User: A glutamate sits on a strand of my target, an ATP-binding protein from Actinomycetota, at the site facing a 93-residue minibinder.

The target sequence is: MEVKIGVTDSPRELVFASAQTPAEVEKLVADALSGEPAVLSLTDEKGRRYLVQSARIAYVEIGAADSRRVGFGVVGSEATR

The starting binder is: SLIGEFEFPSKAKLSRTIIFNSTGPHSRREVLDRLDRFLRRNGVERRVRRRARRALRRRLLRYSPSARFRYNFRLLRTGNSGVIRIFLDPSDQ

How do they meet?

Advisor: All structures and outcomes here are computed predictions, not measurements. That glutamate, target Glu61, forms a salt bridge with binder Arg16. The binder's second strand runs alongside the target's, with binder Thr17, Ile19 and Asn21 making backbone hydrogen bonds to target Ile62, Val60 and Ala58, respectively.

User: Taking the best design so far as the baseline each time, what's the binding outcome of R77S?

Advisor: A predicted reduction. Binder Arg77 lies in a loop with no persistent target contact, yet the serine variant cannot be placed reliably. The contacts don't explain this, and the starting design stays.

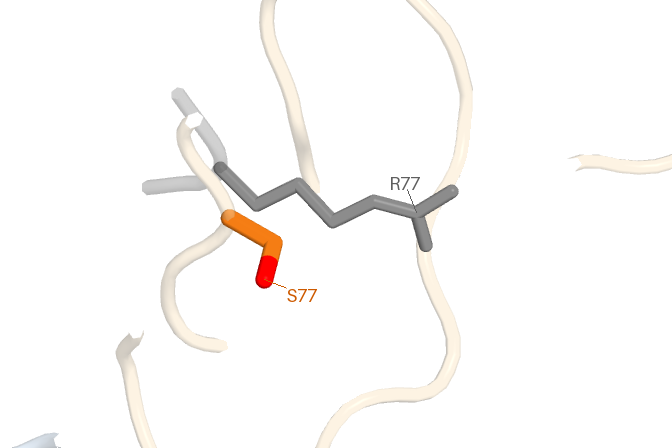
R77S, with no target residue near enough to draw; close-ups show old side chains in gray, new ones in orange and target residues in blue. The close-ups each come from a single predicted structure, whose polar contacts are dashed; a bond that most other predictions lack is treated as absent in the text.

User: Is the R16L variant worth pursuing?

Advisor: No, it is predicted to bind worse. In a binder loop, Arg16 rests against target Glu61 and pairs with its charge. Leucine cannot form that salt bridge, which may be why the variant has no dependable pose.

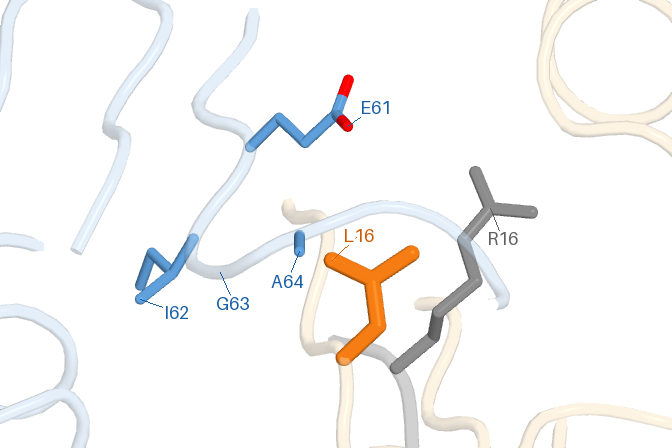
R16L beside target Glu61, Ile62, Gly63 and Ala64.

User: True or false: with N21F, the binder no longer binds as well as the baseline.

Advisor: True, it is expected to bind less well. Besides pairing with the target strand, binder Asn21 lies against target Leu33 and hydrogen-bonds to the backbone of target Ile57. Phenylalanine leaves the placement uncertain, plausibly because its ring adds bulk and cannot make that side-chain bond.

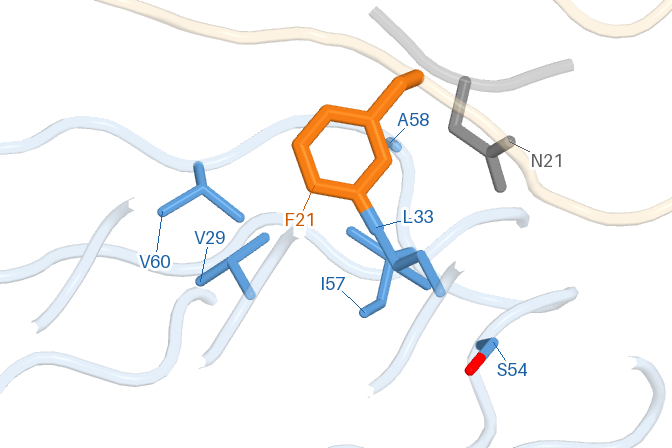
N21F among target Val29, Leu33, Ile57 and Ala58.

User: Does A12R/T23V/R74M/T78S improve complementarity at the interface?

Advisor: Yes, predicted binding improves, making this the baseline. Binder loop residue Thr23 contacts target Thr8, while valine reaches target Ala58 too. Swapping a hydroxyl for a methyl may suit that small nonpolar patch.

In the binder's loops, Arg12 now grazes target Ala65, Leu14 loses target Asp66, and position 78 remains out of steady contact. On its third strand, Met74 meets target Ala30 more lightly than arginine does. No single substitution can take the credit.

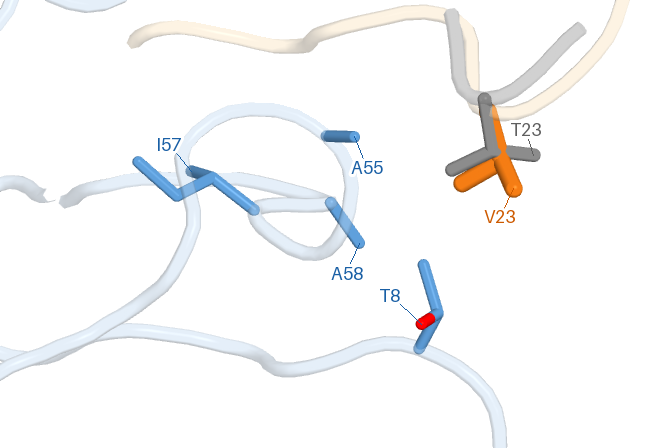
T23V near target Thr8, Ala55, Ile57 and Ala58.

User: My colleague thinks L14E/R16L/T17W/I18M binds more poorly than the baseline. Is that so?

Advisor: Yes, far more poorly in the prediction, with no reliable pose. In the baseline, binder Arg16 pairs with target Glu61, binder Thr17 fits against target Glu26 and Ile62, and binder Leu14 and Ile18 make only glancing contacts. R16L is already unfavorable alone, and tryptophan may also crowd the paired strands.

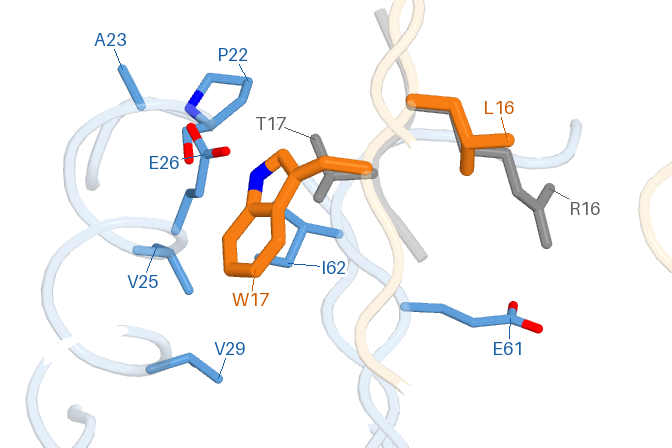
T17W and R16L laid onto the earlier design's pose, near target Glu26, Val29, Glu61 and Ile62.

User: What happens to binding with N72D/L76S?

Advisor: A large predicted reduction. On the binder's third strand, Asn72 brushes target Leu33 and Leu76 leans on target Glu26, both on a helix. The variant's placement is unresolved. A charge beside leucine and a shorter side chain at 76 could each weaken this flank.

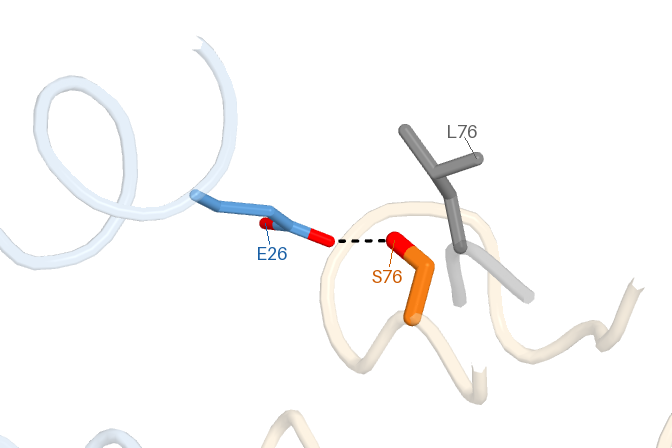
L76S beside target Glu26.

User: Is G24R worth pursuing for binding?

Advisor: Yes, it is predicted to bind far better and becomes the baseline. Neither glycine nor arginine at this binder loop position keeps a target contact, so contacts don't explain the gain. A less flexible loop or added positive charge might help, but that is conjecture.

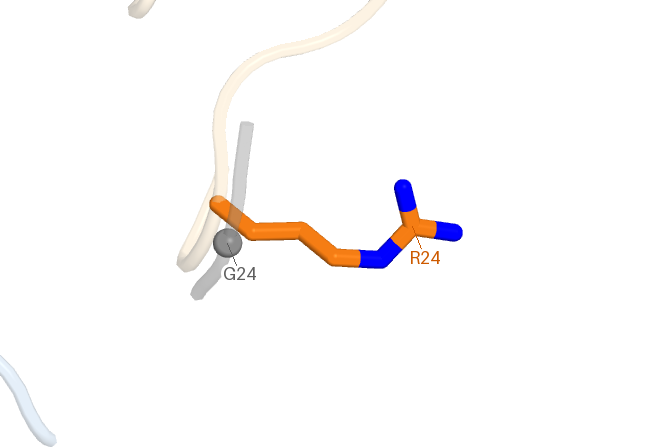
G24R, with no target residue close enough to show.

User: True or false: L14I/F20G/R34N/M74I binds less well than the baseline.

Advisor: True, predicted binding is far weaker, and no trustworthy pose emerges. Binder Phe20 skims target Ala58 and Tyr59, while binder Leu14, Arg34 and Met74 have no lasting contacts in this baseline. Glycine favors strands poorly and could loosen the pairing strand, though its effect isn't isolated.

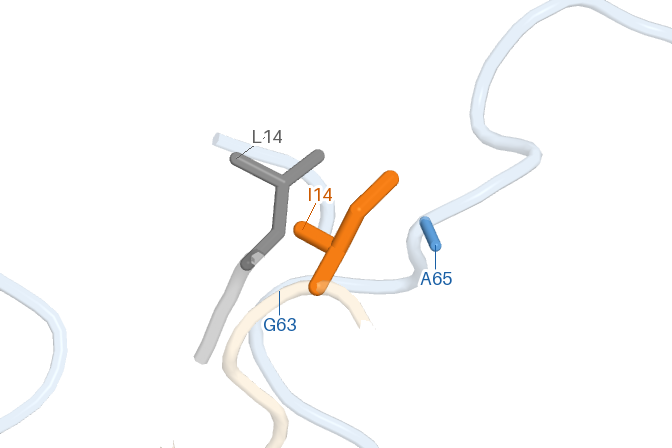
L14I laid onto the earlier design's pose, near target Gly63 and Ala65.

User: Does F69P/L76S improve the fit to the target?

Advisor: No, modelled binding worsens greatly, and the pose is uncertain. Binder Phe69, in a loop, has no regular target contact, and binder Leu76 lightly touches target Glu26. L76S now appears in two unfavorable variants, which casts suspicion on it without proving it responsible.

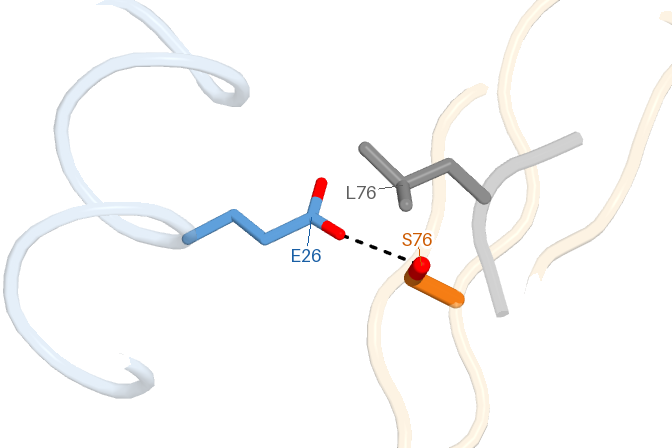
L76S next to target Glu26.

User: My colleague expects N72D alone to weaken binding. Do you agree?

Advisor: Yes, predicted binding is much weaker. Binder Asn72 sits against target Leu33, whereas the aspartate variant has no convincing placement. The side chains are similar in size, so the likely problem is negative charge beside a nonpolar surface, or loss of the amide's hydrogen-bond donor.

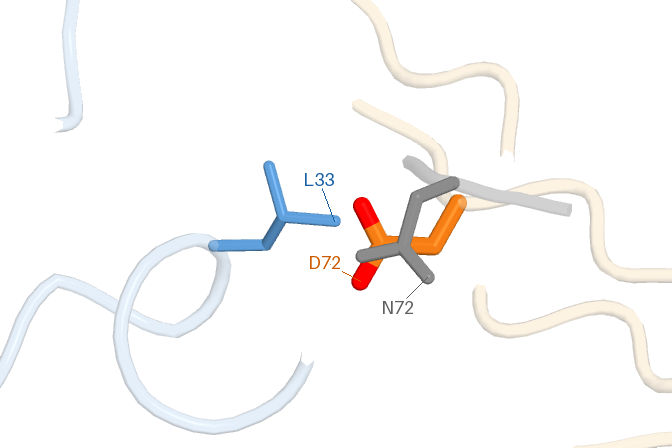
N72D beside target Leu33.

User: What's the binding outcome of F20E/V23T/S27T/R77S?

Advisor: A large computed reduction. Threonine at binder position 23 keeps valine's contact with target Ala58 but loses target Thr8. Binder Glu20 grazes target Ala58 and Tyr59 just as phenylalanine does, and binder loop positions 27 and 77 hold no contact either way. These modest changes hardly account for so large a drop.

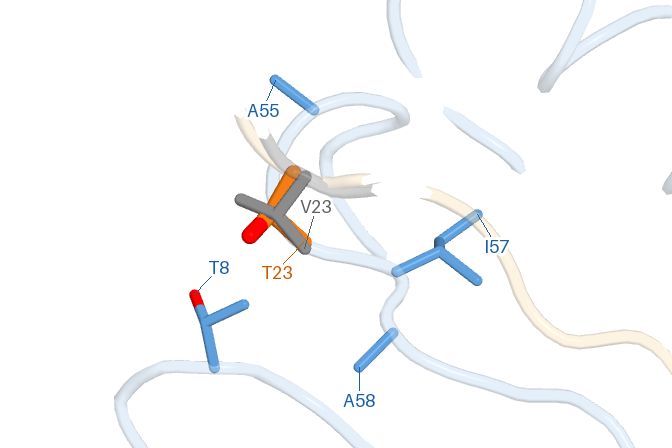
V23T near target Thr8, Ala55, Ile57 and Ala58.

User: Is R16Y/L76Y worth taking further?

Advisor: No, it is expected to bind far worse. Binder Arg16's salt bridge to target Glu61 disappears, as does binder Leu76's light touch on target Glu26, and neither tyrosine finds a steady partner. The binder shifts, and its Ile19 stops packing against target Val60. Lost charge and added ring bulk may both contribute.

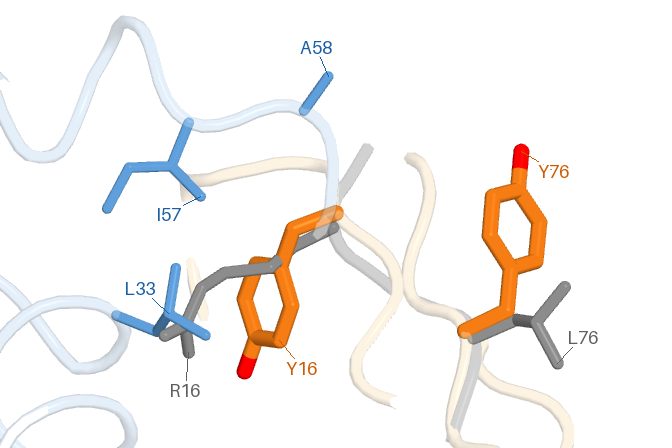
R16Y and L76Y, with the old binder laid onto the new pose and target Leu33, Ile57 and Ala58 drawn.

User: True or false: R16M/R41K/N42H/L76N falls short of the baseline.

Advisor: True, by a wide predicted margin. Binder Met16 lies against target Glu61 and Gly63 without the salt bridge, suggesting that packing cannot replace charge pairing. Binder Asn76 grazes target Glu26 as leucine does, and binder helix positions 41 and 42 remain unengaged. The pose moves, and binder Thr17 loses its packing with target Ile62.

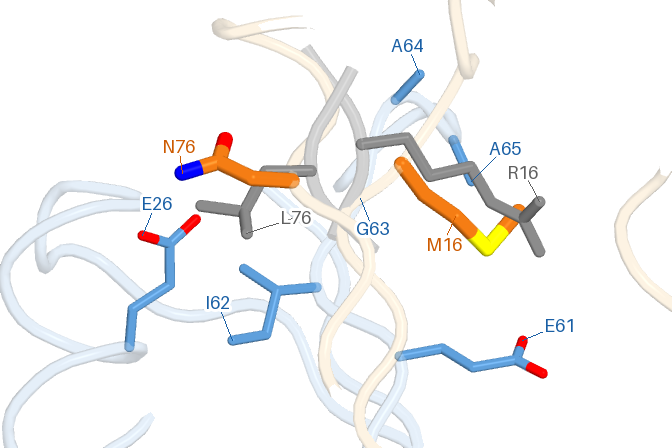
R16M and L76N with target Glu26, Glu61, Ile62 and Gly63.

User: Does E7R/F20L/G79T/G82L make the interface more complementary?

Advisor: Yes, predicted binding improves, and this becomes the baseline. Binder Leu20 retains phenylalanine's light contact with target Ala58 and Tyr59, while the other substituted positions make no steady contact before or after.

The gains appear elsewhere: binder Leu76 settles against target Glu26, binder Arg77 forms a backbone hydrogen bond to that glutamate, and binder Ser78 meets target Ala23. Binder Ile19 loses its packing with target Val60. Replacing the glycines may organize the neighboring loop, though no variant tests that separately.

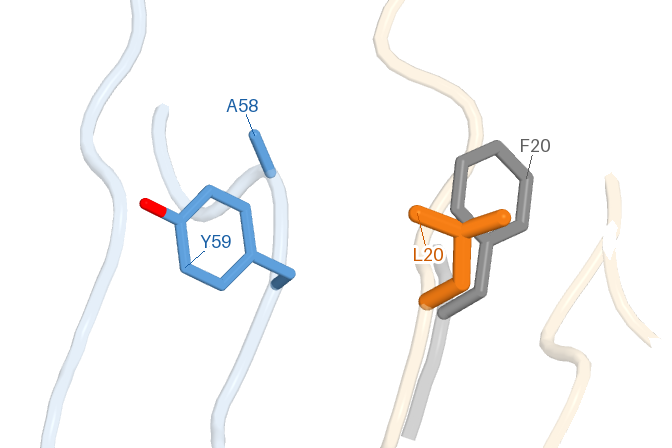
F20L beside target Ala58 and Tyr59.

User: Is my colleague correct that F69P/R77S binds more poorly than the baseline?

Advisor: No, it is predicted to bind more strongly, and both substitutions carry forward. The pose shifts, but binder position 69 still has no stable contact, and binder Ser77 keeps the backbone hydrogen bond to target Glu26, which needs no arginine side chain. These contacts don't explain the gain. R77S is unfavorable in the starting design, so its effect seems to depend on the surrounding sequence.

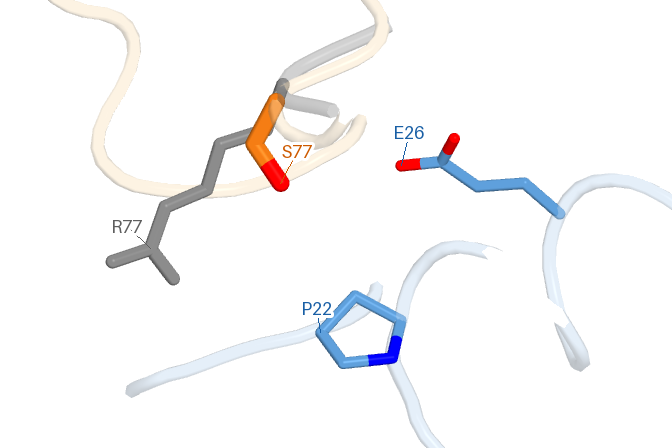
R77S near target Pro22 and Glu26.

User: How does binding fare with R16V/L20M/N21R/S78N?

Advisor: It drops sharply in the prediction, leaving no reliable pose. Valine cannot reproduce binder Arg16's salt bridge, and arginine may be too long for binder Asn21's place by target Leu33 and Ile57. Binder Ser78, which now touches target Ala23 and hydrogen-bonds to target Glu26, is also replaced, as is the lightly engaged binder Leu20. Their effects cannot be separated.

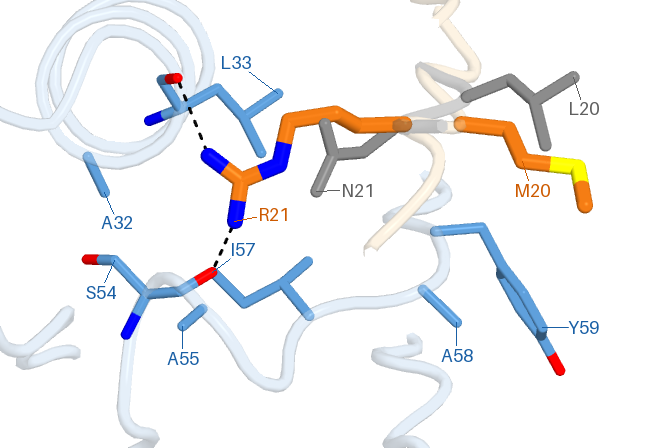
N21R and L20M among target Leu33, Ile57, Ala58 and Tyr59.

User: Is R16W/R37D/N72I/S78Y worth pursuing?

Advisor: No, it is predicted to bind far worse, with its placement in doubt. Large rings replace binder Arg16 and Ser78, probably disrupting their polar bonds to target Glu61 and Glu26. Isoleucine replaces binder Asn72 against target Leu33, and R37D reverses a charge on the binder's helix, where there is no steady contact. Any of these could contribute.

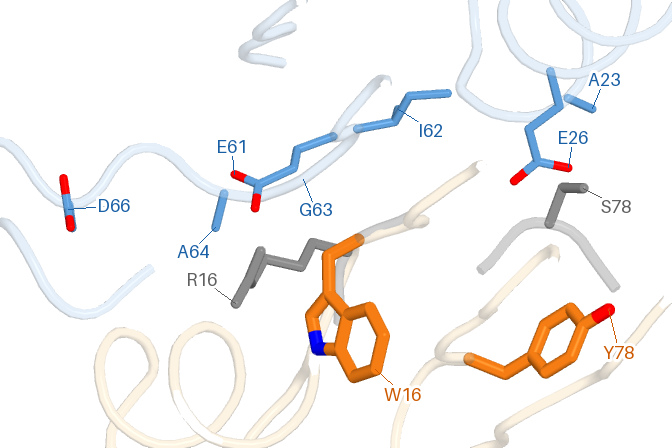
R16W and S78Y with target Ala23, Glu26, Glu61 and Gly63.

User: Which design is best overall, and what does this target want?

Advisor: The best carries E7R/A12R/F20L/T23V/G24R/F69P/R74M/R77S/T78S/G79T/G82L. It is predicted to bind far better than the start, with a confidently modelled interface.

Its sequence is: SLIGEFRFPSKRKLSRTIILNSVRPHSRREVLDRLDRFLRRNGVERRVRRRARRALRRRLLRYSPSARPRYNFMLLSSTNSLVIRIFLDPSDQ

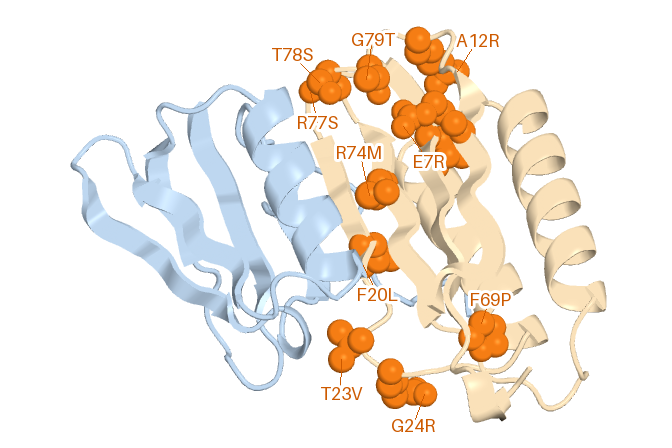
The final complex, with the target pale blue, the binder pale orange and side chains that differ from the start as orange spheres.

The predictions favor a binder strand that pairs with the target's backbone at Ala58, Val60 and Ile62. Along it, they favor compact binder Thr17 against target Glu26, nonpolar binder Ile19 against target Val29, and binder Asn21, whose amide reaches the backbone of target Ile57. At one end, positively charged binder Arg16 meets target Glu61; at the other, small, nonpolar binder Val23 covers target Thr8 and Ala58.

Against the target's helix, they favor neutral binder Asn72 at target Leu33, with binder Leu76, Ser77 and Ser78 supplying packing and hydrogen bonds around target Glu26. Binder Arg85 and Phe87 also meet target Ala30 and Ser34, though they, like binder Ile19, are never varied. Binder Arg24 is strongly favored despite lacking a steady contact.

In the binder, the predictions most clearly disfavor leucine at 16, phenylalanine at 21 and aspartate at 72. Less directly, the combined variants argue against other uncharged residues at 16, replacing Leu76, glycine or glutamate at 20, and bulky rings at 17 or 78.